Engineer: Which surface of the target, the addiction module toxin RelE from a Patescibacteria bacterium, does this helical minibinder cover?

Target: MMTLFDEIHEFQKDYKRLNKKYRSLPEDFERLKQALLVSPIPSDKHTTVLTEQGPYQIIKVRMACRALKQSSLRVIYAYEEQKATFTFIELYFKGGKLSQDDERIRSFLKEKLTQE

Starting binder: QEEREKERLAREARKYARILRRYKRRNGENSPEFERYWRTFLALLRELASRGLVREAEEIFRELNQ

Here is the predicted structure of the unmutated complex.
């Protein structure tokens, strides 16, 4: 089944954990989805294409946290251009860790590329 | 009037979702006609999103699977 926005299980855990701390998260995430539909790979200086393998680009973006009144959240997602679909991989607070979970990204790509 | 425009966009996007679904079943995804319908469909979803109708766009996208 093909969906416009999908989430891996680990992202759902990240989201649930952070939503307990930041009550604005559902609204913040909806705004991010809206922005991504308009521009799937934002061209601003805070967007990073971490890697590209097969049909997937893995992107890191900043997300506003309205409860903190700053863009302190980071979201990692895979974009598949030919299908125009997004899969969310990780959500984390910038102050809580230095960088994304690269092993999670590698596992995602290994699984997706062996299914094709 | 803005609400009527949103309803029009949603109806048009659903129309394209049905066209794409039936065309895919009959002809596959590798035809120039499918690609033209696909591009129009995505433009409609983008327009819905720019008007704040992200959940509607997600629902319409899922209709491709039906």
């Amino acid at each position: 089944m093909m969906t416009l926005f999908d989430e891996i299980h680990e992202f759902q855990k990240d989201y649930k954990r952070l939503n307990k701390k930041y009550r604005s998260l559902p609204e913040d995430f909806e705004r991010l989805k809206q922005a991504l539909l308009v521009s799937p790979i934002p061209s601003d200086k805070h967007t990073t294409v971490l890697t590209e393998q097969g049909p997937y680009q893995i992107i890191k973006v900043r997300m506003a946290c309205r409860a903190l009144k700053q863009s302190s959240l980071r979201v990692i997602y895979a974009y598949e251009e030919q299908k125009a679909t997004f899969t969310f991989i990780e959500l984390y607070f910038k102050g809580g860790k230095l960088s994304q979970d690269d092993e999670r990204i590698r596992s995602f790509l290994k699984e997706k590329l062996t299914q094709e | 009037q803005e609400e009527r425009e949103k309803e029009r966009l949603a109806r048009e996007a659903r129309k394209y979702a049905r066209i794409l679904r039936r065309y895919k079943r009959r002809n596959g995804e590798n035809s120039p006609e499918f690609e033209r319908y696909w591009r129009t469909f995505l433009a409609l979803l983008r327009e819905l999103a720019s008007r704040g109708l992200v959940r509607e766009a997600e629902e319409i996208f899922r209709e491709l699977n039906q």

Analyst: It covers the target's N-terminal stretch, M1 to F5, a helix bearing E30, K33, Q34 and L37, and a patch around K83 and A84. All structures and binding effects here are a model's predictions, not measurements. Each design is compared with the template, the best binder so far.

Engineer: What about E58D/L64I? In binder helix 3, E58 touches target F5 and pairs with K33, near the like-charged E30. L64 grazes target M2.

Analyst: Predicted binding is much weaker. D58 meets target L4 and F5 but loses the salt bridge, perhaps through shorter reach. I64 still grazes M2.

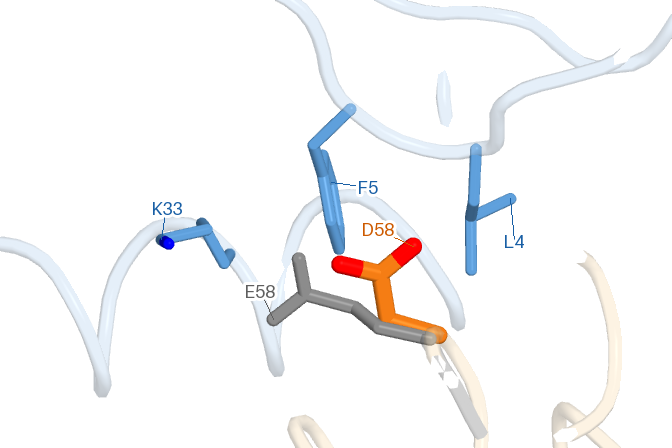
E58D beside target L4, F5 and K33, with the old side chain gray, the new one orange and target residues blue. In every panel, a dashed line is a polar contact in that particular model; the description keeps to bonds found in a majority of the models.

Engineer: And G52S/V54Q? Loop residue G52 brushes target Q34, and V54 rests against it.

Analyst: This scores far below the template, with no reliable placement. The loop may need glycine's flexibility, or position 54 a nonpolar group.

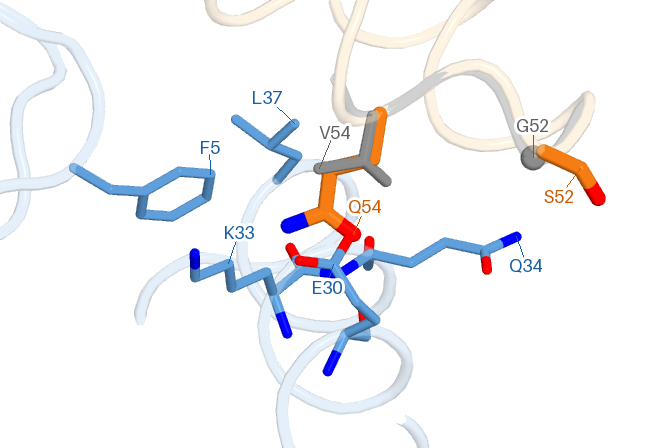
V54Q and G52S overlaid on the template's pose, near target F5, K33 and Q34.

Engineer: R14L/L53A/V54L? Of these, only V54 steadily touches the target, at Q34.

Analyst: It is predicted to strengthen binding and becomes the template. L54 spans target F5, K33 and Q34, so leucine's extra reach plausibly helps, though three swaps share the credit. L14 and A53 make no steady contact. Binder R46 gains a hydrogen bond to target L37's backbone, while A49 loses its bond to Q34 and E58 its salt bridge.

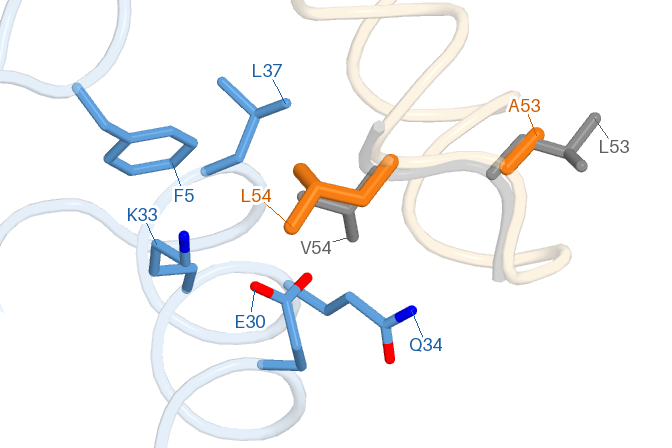
V54L and L53A near target F5, K33 and Q34.

Engineer: S50G/F61W? S50, in helix 2, skims target V38, while F61, in helix 3, covers target M2, T3, L4 and T85.

Analyst: It is inferior by the score. W61 reaches target K83 and A84 but leaves M2, and binder N65 loses its hydrogen bond to M2's backbone. The larger ring may disturb that end of the interface.

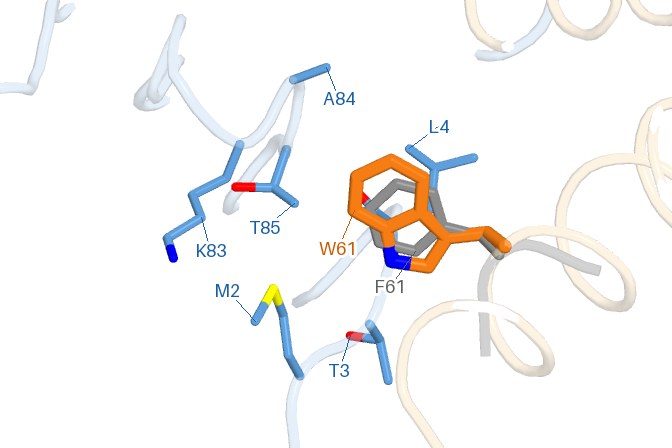
F61W among target M2, T3, L4, K83, A84 and T85.

Engineer: W38Y/A57L? W38, in helix 2, leans on target K83, and A57 just reaches target L37.

Analyst: Predicted binding is far weaker, and the binder's position is uncertain. Leucine may crowd a small space, or tyrosine's hydroxyl may fit poorly.

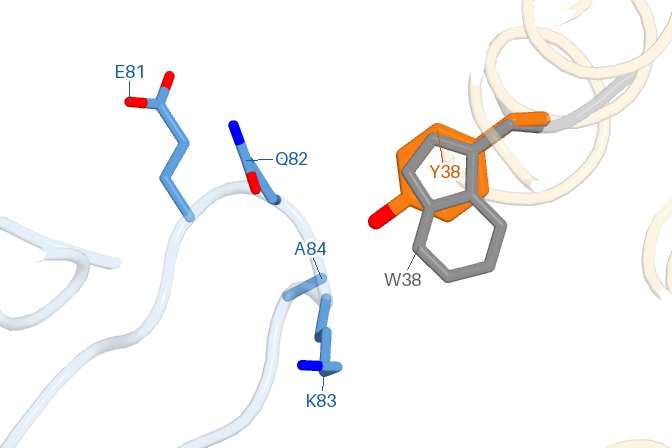
W38Y overlaid on the template's pose, near target Q82, K83 and A84.

Engineer: R46L/F61W? R46 touches target L37 and V38 and bonds to L37's backbone. F61 lies across the target's N-terminal stretch.

Analyst: It scores far below the template, without a dependable pose. Leucine's side chain cannot donate that hydrogen bond, which may add to any cost of W61.

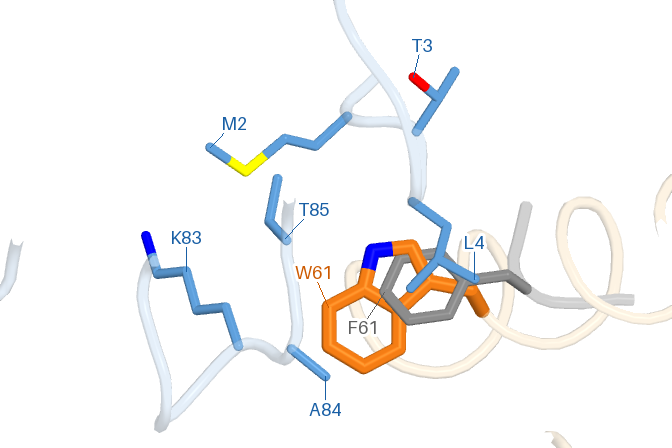
F61W with target M2, T3, L4 and K83.

Engineer: W38F/E58V? W38 contacts target K83, and E58 sits against target F5, close to E30.

Analyst: This design is superior by the score and is carried forward. F38 touches target M2, K83 and A84, binder E29 and F34 also meet M2, and A49 regains its bond to Q34. V58 keeps F5 without an acid near E30. Closer nonpolar packing and less repulsion could both contribute.

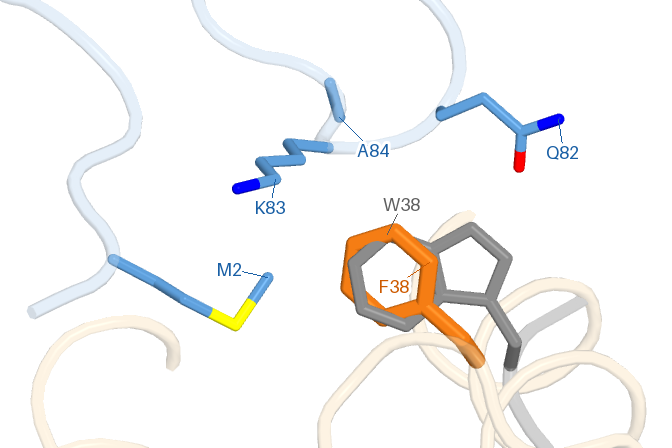
W38F beside target M2, K83 and A84.

Engineer: E29D/L64I? Both old residues touch target M2, and E29, in a loop, forms a salt bridge with target K83.

Analyst: Predicted binding is about unchanged, so the template stays. Both replacements only graze M2 and the bridge disappears, suggesting these contacts matter little.

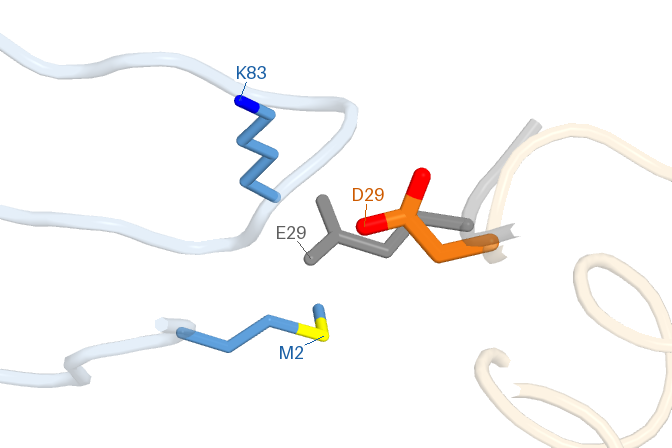
E29D near target M2 and K83.

Engineer: F34A/F38Y? Both helix 2 rings contact target M2, and F38 also meets K83 and A84.

Analyst: The pair is predicted to weaken binding sharply. Y38 hydrogen-bonds to target K83's backbone, but binder positions 29, 34, 38 and 64 all lose M2. One new bond apparently cannot replace the packing around that methionine.

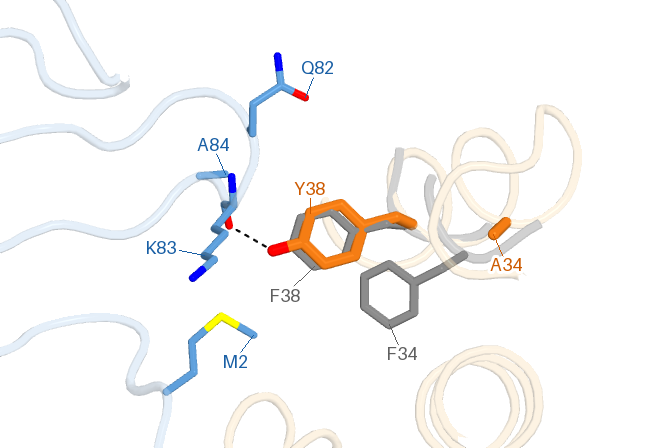
F38Y and F34A near target M2, K83 and A84.

Engineer: S31T/F61W/L64I? S31 is a loop residue with no steady target contact. F61 covers target M2 to L4, and L64 touches M2.

Analyst: It is far inferior by the score, and no clear pose emerges. L64I appeared tolerable alongside E29D, so W61 or T31 is more suspect.

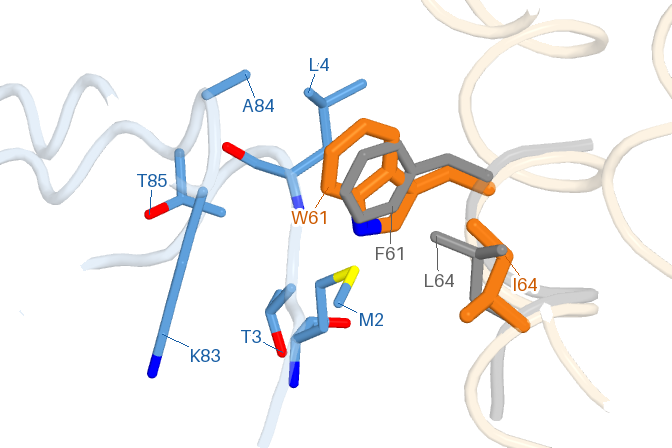
F61W and L64I with target M2, T3 and L4.

Engineer: E29W/F61R? E29 meets target M2 and K83, and F61 rests on M2, T3 and L4.

Analyst: Predicted binding is much weaker, with no trustworthy placement. Arginine would bring charge to a largely nonpolar contact, and tryptophan might crowd the loop.

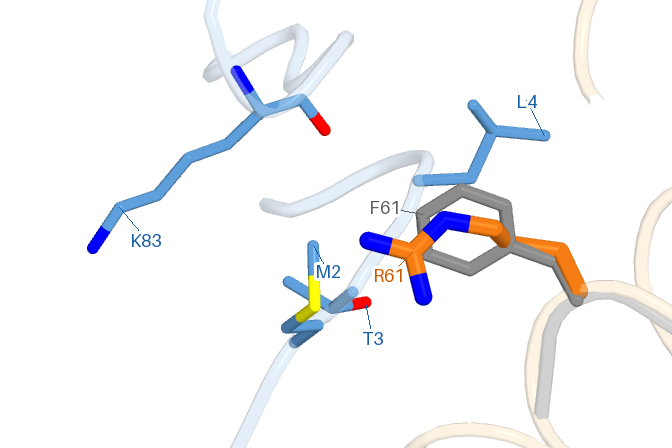
F61R overlaid on the template's pose, near target M2, T3, L4 and K83.

Engineer: L45F/L54V? L45, in helix 2, brushes target L37, while L54 spans target F5, K33 and Q34.

Analyst: This scores far below the template and has no settled pose. Valine shortens the reach, but the starting binder accommodates it, so crowding by F45 may contribute.

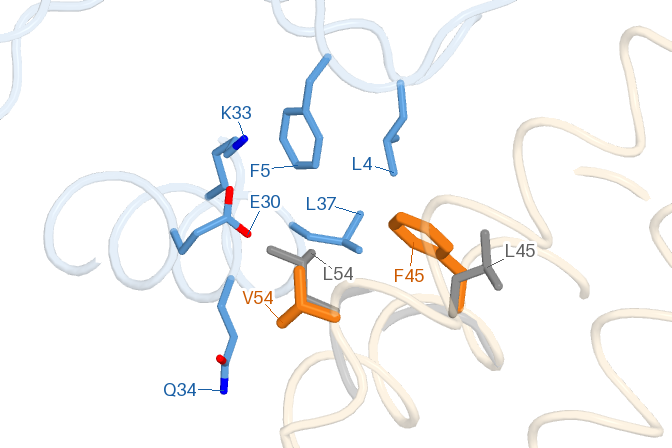
L54V and L45F overlaid on the template's pose, near target F5, K33, Q34 and L37.

Engineer: F38V/G52Q? F38 contacts target M2, K83 and A84, and G52 lightly meets target Q34.

Analyst: It is predicted to weaken binding greatly, leaving the placement unclear. Valine may be too small to fill the ring's space, and glutamine may strain the loop.

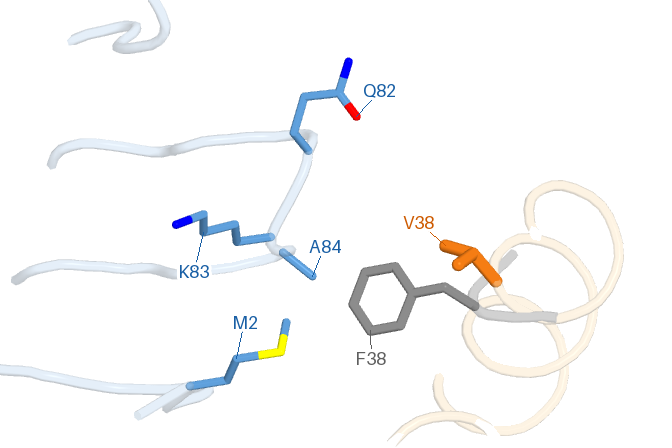
F38V overlaid on the template's pose, near target M2, K83 and A84.

Engineer: F34W/R46F? F34 lies against target M2, and R46 hydrogen-bonds to target L37's backbone.

Analyst: By the score it is far inferior, with no credible pose. Phenylalanine cannot keep arginine's bond, and tryptophan may be too bulky beside M2.

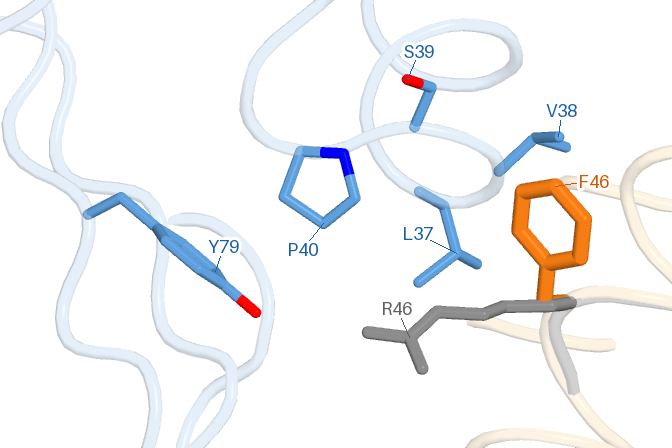
R46F overlaid on the template's pose, near target L37, V38 and Y79.

Engineer: L42V/A43S? In helix 2, L42 touches target A84, and A43 has no lasting target contact.

Analyst: Predicted binding is stronger, making this the template. V42 keeps A84, S43 makes no steady contact, and binder R46 adds a hydrogen bond to target Y79. The smaller valine may let the helix settle differently, though neither swap is isolated.

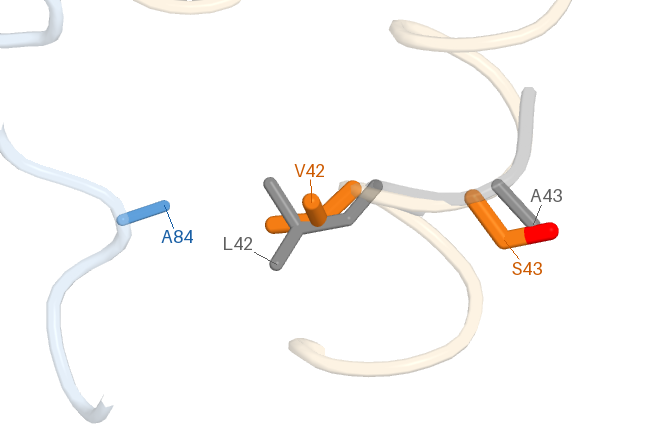
L42V and A43S near target A84.

Engineer: How does S50G/F61W fare on this template? S50 skims target V38, and F61 covers target M2 to L4.

Analyst: It scores below the template. W61 bonds to target M2's backbone and reaches A84 and T85, but binder E29, F34 and F38 lose M2. The big ring may disrupt that cluster, although glycine could also loosen helix 2.

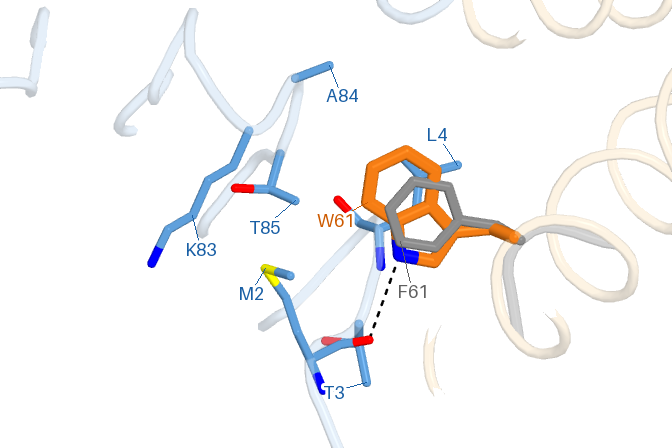
F61W among target M2, T3, L4, A84 and T85.

Engineer: E29D/V42I/V58T? E29 contacts target M2 and K83, V42 target A84, and V58 target F5.

Analyst: These swaps are predicted to weaken binding. D29 loses steady contact, I42 keeps A84, and T58 only grazes target L4 and F5. Binder F34 and F38 also lose M2. E29D seemed tolerable earlier, pointing toward threonine's polarity or isoleucine's bulk.

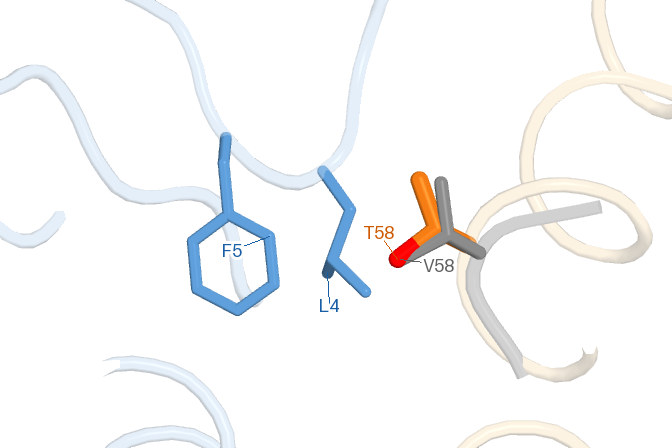
V58T beside target L4 and F5.

Engineer: F34Y/F61L? Both rings touch target M2, and F61 extends over T3 and L4.

Analyst: Predicted binding is far weaker, and the pose is unresolved. The added hydroxyl may suit M2 poorly, or leucine may cover too little surface.

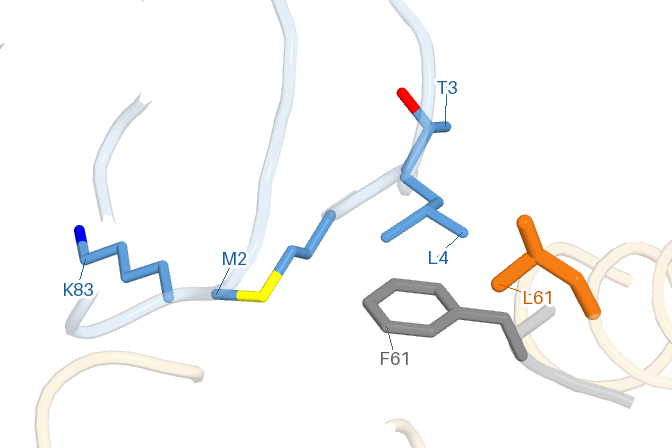
F61L overlaid on the template's pose, near target M2, T3, L4 and K83.

Engineer: Which design is best overall?

Analyst: The one carrying R14L/W38F/L42V/A43S/L53A/V54L/E58V. It scores far above the start, and its predicted interface is confident.

Final binder: QEEREKERLAREALKYARILRRYKRRNGENSPEFERYFRTFVSLLRELASRGALREAVEIFRELNQ

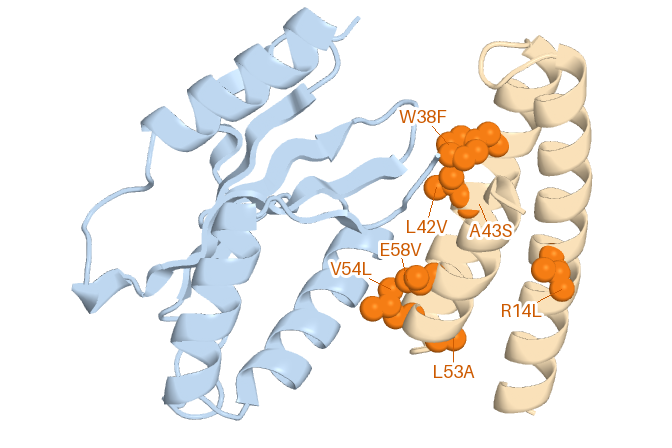
The final complex, with the target pale blue, the binder pale orange and side chains that differ from the start as orange spheres.

Engineer: What does this target want from a binder?

Analyst: The predictions favor nonpolar packing around target M2, with phenylalanine at binder positions 34, 38 and 61. At target F5 they favor the aliphatic L54 and V58, and at target A84 the compact V42. Polar support comes from binder R46 bonding to target Y79 and L37's backbone, N65 to M2's backbone, and A49's backbone to Q34. The salt bridge from binder E29 looks dispensable.

They disfavor designs that replace F34, F61, R46 or G52, put tyrosine or valine at 38, enlarge L45 or A57, or put a polar residue against target F5. Every design combines swaps, so these preferences for single positions remain inferences.